A tyrosine sits at one edge of the binding site on this bacterial HMA domain-containing protein, near a helix lined with threonine, serine and acidic side chains. Facing it is an 82-residue helical minibinder. Every structure here, and every gain, loss or tie, is a computed estimate rather than a measurement.

Target: MFNFSKSKKQNEDLKTVTLKLSGLHCTSCATNIDLTLEDTPGISSSDTNYQKSEAKITFDPVKTDLDSIRKIITDLGYQSE

Starting binder: SPSPPEKMANDYAIEFPMLLKEKKKLPKKRYIKILKKMLRDIEEFEEDLKEKYPGDKKTREIIAKLEELAEKVRKEIEEVEQ

Computed backbone of the complex, before any changes:
């Protein structure tokens, strides 16, 4: 198929990572991480799980990167691996 | 120290009443989002415990507490979404 010139689908360029977090103590904390990240340009979604101490983040690597995401998490007062 | 499953169950049991006290201070959509994440996490935790420690008496007691808490959270979600 003629997919070369139509392969600029934004969704196909997204990356998904799972970060192990430390310093989470509540579901409200996890929700705040998600809301903060999802307000950041280039981040499509964030699902932080307090029980697992993990955040599953989907982002556009053209618009942001993992180092920027980790900095947001650190600025909120948490650590990431 | 307390077992990680027991500590986690206690954390939810403490957070839910505190969240109820803050209900009027939070935007409604944020309050519901916290409750729904809490319910999902409690239910996933319960299933993980059942899978990992089938038949363990201490685990059954923790699961019973989680089920009671999940029902309270579910009722609160239903109430605020009406």
């Amino acid at each position: 198929m003629f997919n070369f010139s139509k392969s600029k689908k934004q969704n196909e360029d997204l990356k998904t990572v799972t970060l192990k977090l430390s310093g989470l103590h509540c579901t409200s904390c996890a929700t705040n991480i998600d809301l903060t990240l999802e307000d950041t340009p280039g981040i499509s979604s964030s699902d932080t799980n307090y029980q697992k101490s993990e955040a599953k983040i989907t982002f556009d690597p053209v618009k942001t990167d993992l180092d920027s995401i980790r900095k947001i998490i650190t600025d909120l007062g948490y650590q990431s691996e | 120290s307390p077992s990680p499953p027991e500590k986690m169950a206690n954390d939810y049991a403490i957070e839910f009443p505190m969240l109820l006290k803050e209900k009027k201070k939070l935007p409604k959509k944020r309050y519901i989002k916290i409750l729904k994440k809490m319910l999902r996490d409690i239910e996933e935790f319960e299933e993980d415990l059942k899978e990992k420690y089938p038949g363990d008496k201490k685990t059954r007691e923790i699961i019973a507490k989680l089920e009671e808490l999940a029902e309270k959270v579910r009722k609160e979600i239903e109430e605020v979404e009406q």

Replacements are always in the binder, and each mutant is built from and compared with the working design, the best so far.

## Mutant 1

Leu19 grazes the target's Ser28, while Ile34 rests on its Thr27, Ser28 and Thr31. What follows from leucine 19 to glutamine with isoleucine 34 to aspartate?

Prediction: The mutant is far less likely to bind, by the model, and has no reliable pose. Burying a charge at 34 may be costly, though either replacement could be responsible.

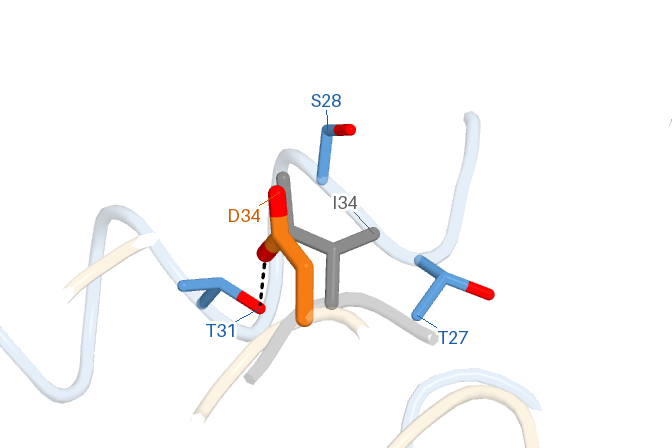
Isoleucine 34 to aspartate near target Thr27, Ser28 and Thr31, with the old side chain gray, the new orange and target residues blue. Each close-up shows one of several predicted models, with close polar atoms joined by dashes; the description keeps to bonds found in a majority of the models.

## Mutant 2

Glu15 touches target Cys26 and Thr27 and hydrogen-bonds to the backbones and side chains of Thr27 and Ser28. Phe45 lies against target Gln51. How do glutamate 15 to arginine and phenylalanine 45 to tyrosine fare?

Prediction: Predicted affinity is much lower, with no dependable placement. Arginine cannot accept hydrogen bonds as glutamate does, a plausible cause, although Tyr45 is not tested separately.

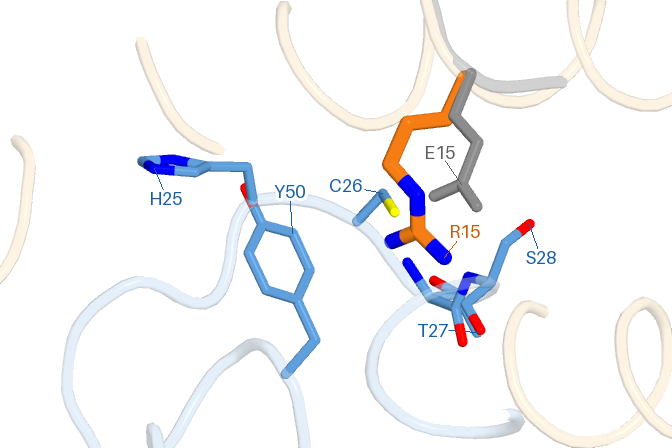
Glutamate 15 to arginine, overlaid on the earlier pose, near target Cys26, Thr27 and Ser28.

## Mutant 3

Asp11 hydrogen-bonds to the target's Tyr50. What does aspartate 11 to asparagine do?

Prediction: It is predicted to boost binding greatly and enters the working design. Asn11 keeps the bond, and binder Asp41 now packs against and hydrogen-bonds to target Asn49. Perhaps a neutral amide is easier to bury beside the ring than a charge.

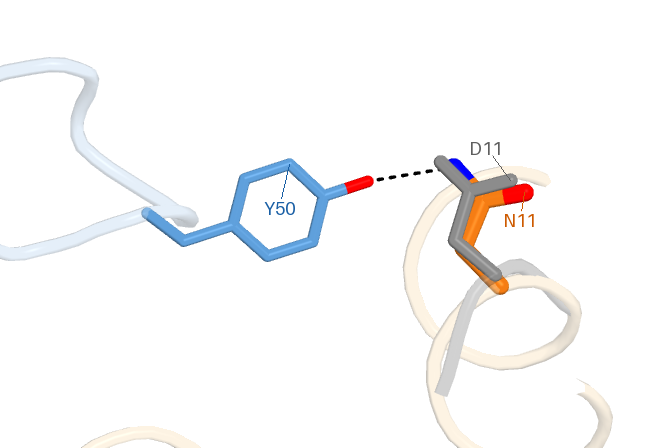
Aspartate 11 to asparagine beside target Tyr50.

## Mutant 4

With Asp41 touching and hydrogen-bonding to target Asn49, what comes of aspartate 41 to leucine?

Prediction: This is predicted to be very harmful. Leucine packs on target Asn49 and Tyr50, but its side chain cannot hydrogen-bond. Binder Asn11 loses its bond to Tyr50, and binder Glu44 nears the like-charged target Asp47. This spot seems to need a polar partner.

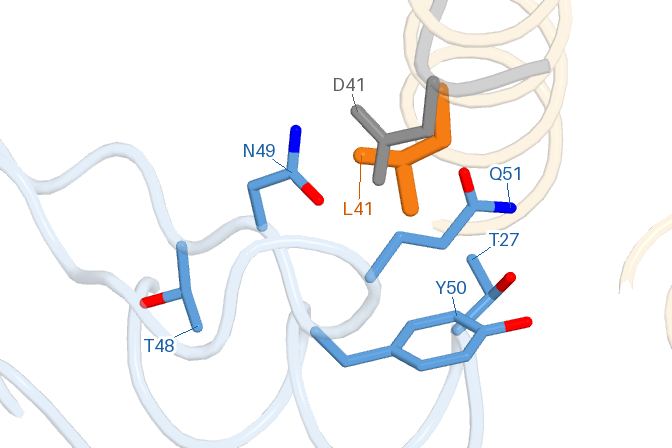
Aspartate 41 to leucine near target Asn49, Tyr50 and Gln51.

## Mutant 5

Ile34 covers target Thr27, Ser28 and Thr31; Glu44 hydrogen-bonds to target Asn49 and pairs with Lys52. What about isoleucine 34 to serine plus glutamate 44 to tryptophan?

Prediction: Binding is far less likely, by the model, which settles on no trustworthy pose. Serine may fill too little space, and tryptophan gives up a salt bridge; their shares are unknown.

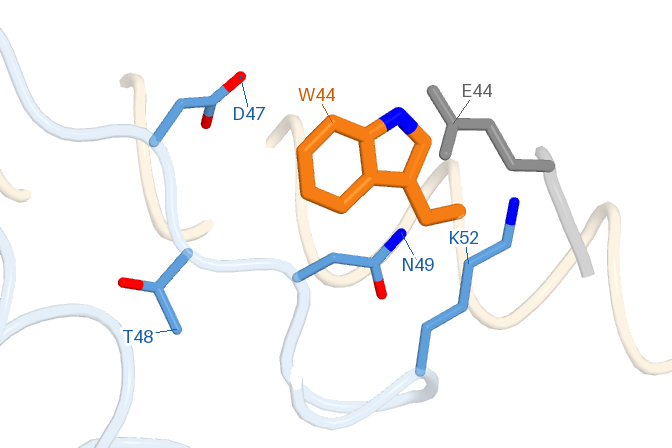
Glutamate 44 to tryptophan near target Asp47, Asn49 and Lys52.

## Mutant 6

Lys33 lies across target Thr31 and Leu35, and Arg40 forms a salt bridge with target Asp47. What is the effect of lysine 33 to methionine and arginine 40 to asparagine?

Prediction: Together they are predicted to diminish binding. Met33 preserves the packing, but Asn40 has no lasting partner, and binder Asp41 loses its hydrogen bond to target Asn49. Removing two positive charges beside an acidic surface probably hurts.

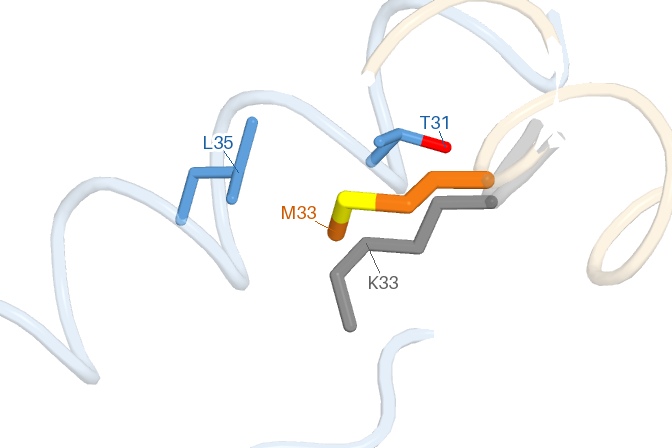
Lysine 33 to methionine against target Thr31 and Leu35.

## Mutant 7

Leu19 only brushes target Ser28. Does leucine 19 to arginine matter?

Prediction: Predicted affinity is far lower. Arg19 finds no stable contact and the binder shifts, with its Glu15, Arg30 and Lys33 losing packing on target Thr27, Leu35 and Thr31 respectively. Leucine's nonpolar bulk may support the binder's own helices, something the interface contacts cannot establish.

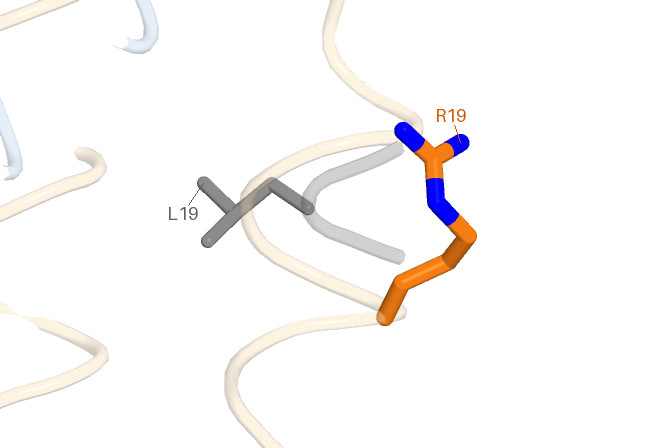
Leucine 19 to arginine, with the old binder overlaid on the new pose and no target residue close enough to draw.

## Mutant 8

Glu15 hydrogen-bonds to target Thr27 and Ser28, and Met38 leans on Thr27. How does the design respond to glutamate 15 to tryptophan with methionine 38 to leucine?

Prediction: The pair is predicted to diminish binding sharply, leaving the pose uncertain. A bulky indole is unlikely to reproduce the carboxylate's bonds, though Leu38 may contribute too.

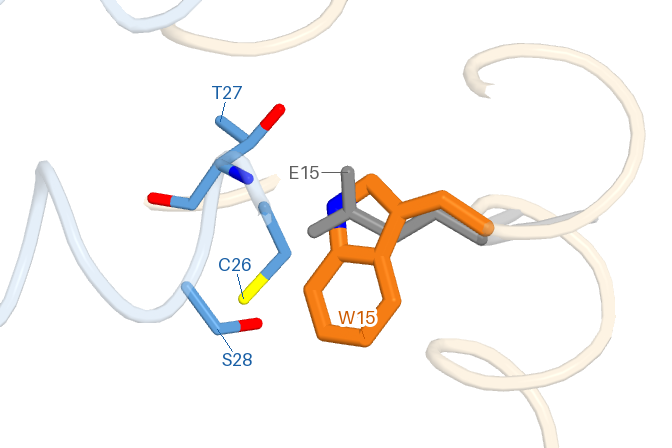
Glutamate 15 to tryptophan, overlaid on the earlier pose, beside target Cys26, Thr27 and Ser28.

## Mutant 9

Tyr12 packs against target Tyr50 and Gln51, and Glu15 against Cys26 and Thr27. What happens with tyrosine 12 to tryptophan and glutamate 15 to tryptophan?

Prediction: The mutant is much less likely to bind, by the model, and cannot be placed with confidence. Every mutant lacking Glu15 fares this way, suggesting its hydrogen bonds matter, although each carries a second replacement.

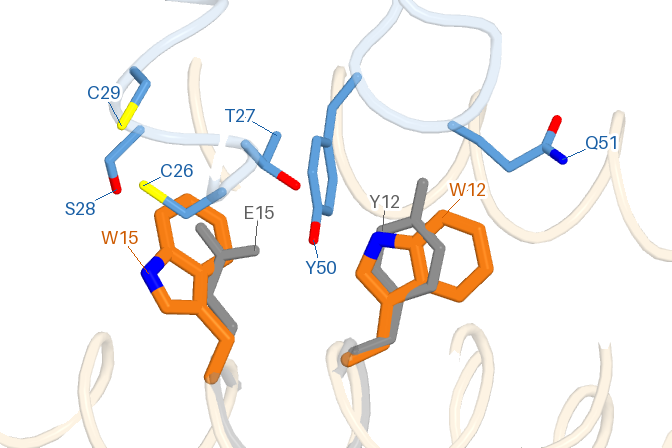
Tyrosine 12 to tryptophan and glutamate 15 to tryptophan, overlaid on the earlier pose, near target Thr27, Ser28, Tyr50 and Gln51.

## Mutant 10

Lys33 rests on target Thr31 and Leu35. Where does lysine 33 to arginine lead?

Prediction: Predicted affinity is higher, and the replacement is kept. Arg33 retains both contacts and adds a salt bridge to target Glu38, probably thanks to its longer reach and broad charged tip.

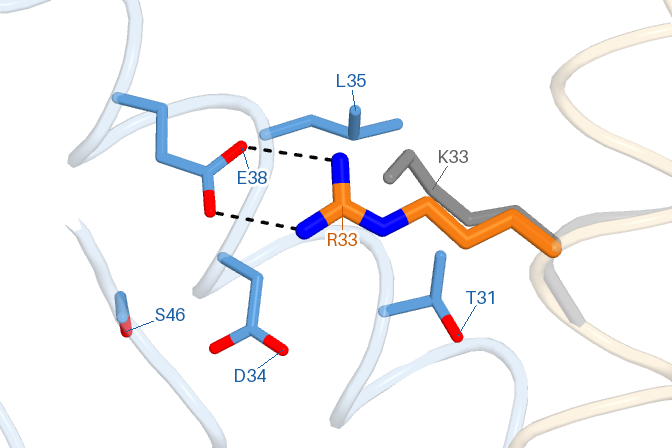
Lysine 33 to arginine near target Thr31, Leu35 and Glu38.

## Mutant 11

Arg33 pairs with target Glu38. Lys37 crosses target Thr27, Ala30 and Thr31, forms salt bridges with Asp34 and Asp47, and hydrogen-bonds to the Thr48 backbone. What do arginine 33 to histidine and lysine 37 to serine do?

Prediction: They are predicted to be severely harmful, and no credible pose emerges. Both new side chains are shorter and largely uncharged, so the target's acids presumably go unpartnered.

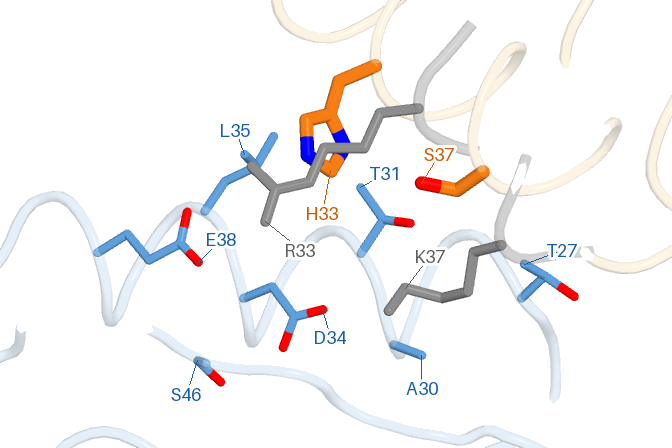
Arginine 33 to histidine and lysine 37 to serine near target Thr31, Asp34 and Glu38.

## Mutant 12

Ile34 contacts target Thr27, Ser28 and Thr31, and Asp41 touches target Asn49. What results from isoleucine 34 to threonine with aspartate 41 to glutamate?

Prediction: This mutant is more likely to bind, by the model, and becomes the working design. Thr34 still packs on Thr27 and Ser28 and hydrogen-bonds to Thr31; unlike aspartate or serine, it retains isoleucine's beta branch. The longer Glu41 packs on target Asn49 and Tyr50 and bonds to the backbone of Tyr50 and Gln51. Either or both could explain the gain.

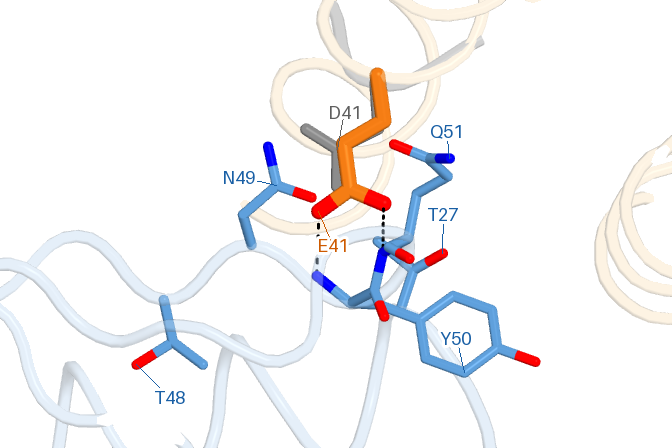
Aspartate 41 to glutamate near target Asn49, Tyr50 and Gln51.

## Mutant 13

Arg30 hydrogen-bonds to target Ser28 and touches Asn32 and Leu35, while Phe45 meets target Gln51. How do arginine 30 to phenylalanine and phenylalanine 45 to leucine fare?

Prediction: The pair is predicted to be helpful, and both carry forward. Phe30 spreads over target Ser28, Thr31, Asn32 and Leu35. Leu45 stays against Gln51, to which binder Tyr12 now hydrogen-bonds. The ring's broad packing is an appealing explanation, but neither replacement is tested alone.

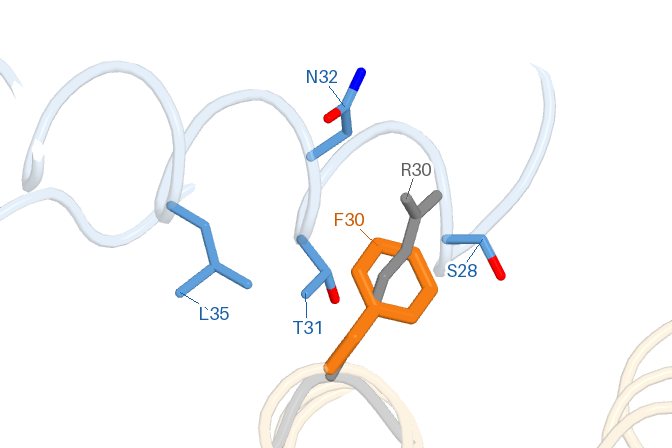
Arginine 30 to phenylalanine against target Ser28, Thr31, Asn32 and Leu35.

## Mutant 14

Lys37 reaches over target Thr27 and Ala30 to Asp34, Asp47 and the Thr48 backbone. What does lysine 37 to asparagine change?

Prediction: Predicted affinity is lower. Asn37 hydrogen-bonds to target Thr31, and binder Arg40 takes over the bond to the Thr48 backbone, but this apparently does not repay the lost salt bridges.

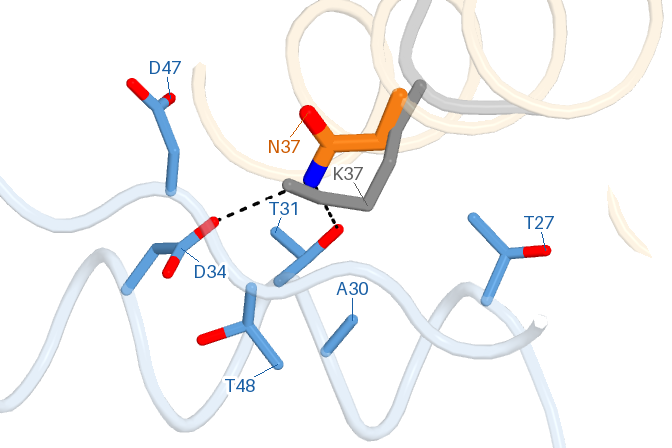
Lysine 37 to asparagine near target Thr31, Asp34, Asp47 and Thr48.

## Mutant 15

Leu19 still skims target Ser28. What about leucine 19 to phenylalanine?

Prediction: It is predicted to be harmless but no advance, so leucine stays. Phe19 makes similarly faint contact, and binder Glu15 loses its bond to the Ser28 side chain. Set beside the glutamine and arginine mutants, this suggests a preference for nonpolar residues here.

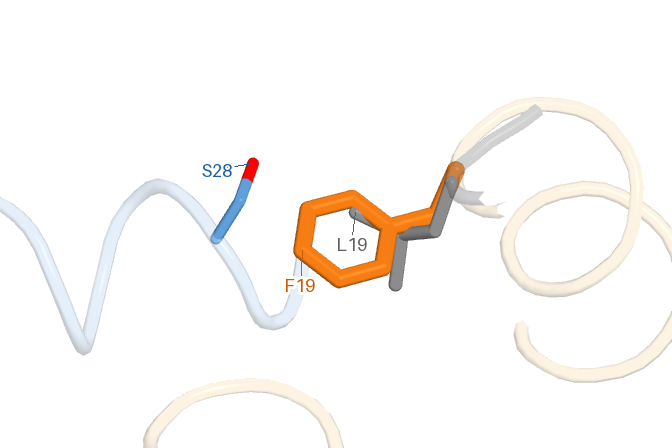
Leucine 19 to phenylalanine beside target Ser28.

## Mutant 16

Thr34 packs on target Thr27 and Ser28 and hydrogen-bonds to Thr31. What follows from threonine 34 to proline?

Prediction: Proline is predicted to diminish binding substantially. It touches only Thr31, and binder Phe30 loses contact with target Ser28, Thr31 and Asn32. Lacking a backbone NH, proline probably distorts the helix that carries both residues.

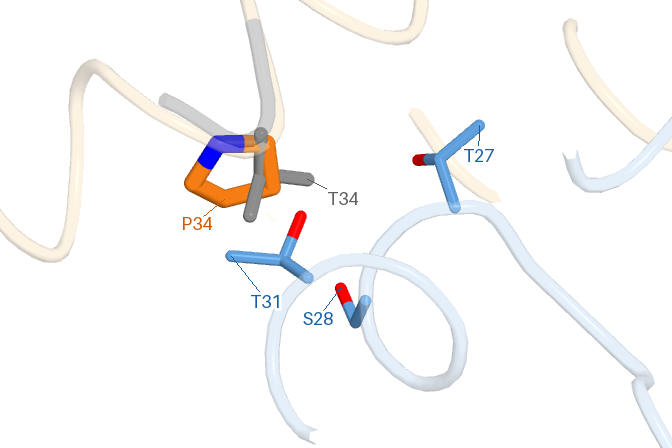
Threonine 34 to proline near target Thr27, Ser28 and Thr31.

## What the target favors

Mutant 13 is the best overall, with a confidently modelled interface and far higher predicted affinity than the start. It carries the new residues Asn11, Phe30, Arg33, Thr34, Glu41 and Leu45.

Final binder: SPSPPEKMANNYAIEFPMLLKEKKKLPKKFYIRTLKKMLREIEELEEDLKEKYPGDKKTREIIAKLEELAEKVRKEIEEVEQ

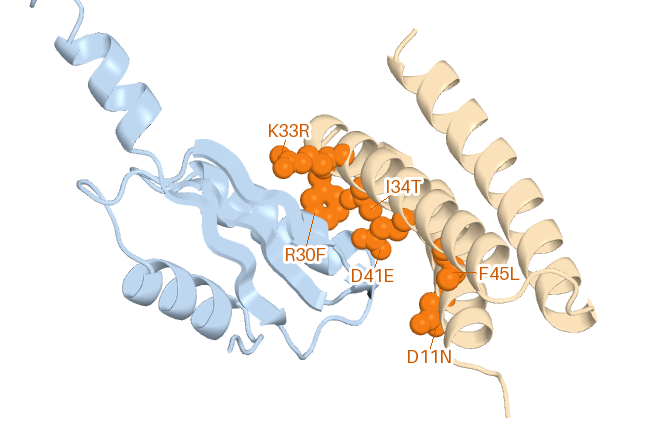
The final complex, with the target pale blue, the binder pale orange and side chains differing from the start as orange spheres.

On the binder's first helix, the predictions favor glutamate at 15 to hydrogen-bond with target Thr27 and Ser28, a neutral amide at 11 beside target Tyr50, and a nonpolar residue at 19.

On the second helix, they favor long, positive side chains at 33, 37 and 40, facing target Asp34, Glu38 and Asp47. With less certainty, since these arrive in paired replacements, they favor an aromatic ring at 30 and a beta-branched residue at 34 against the target's helix, and glutamate at 41 reaching the backbone of target Tyr50 and Gln51.

The predictions argue against arginine at 19, proline at 34, leucine at 41 and a short, neutral residue at 37, and, on evidence from pairs only, against giving up Glu15 or Arg40.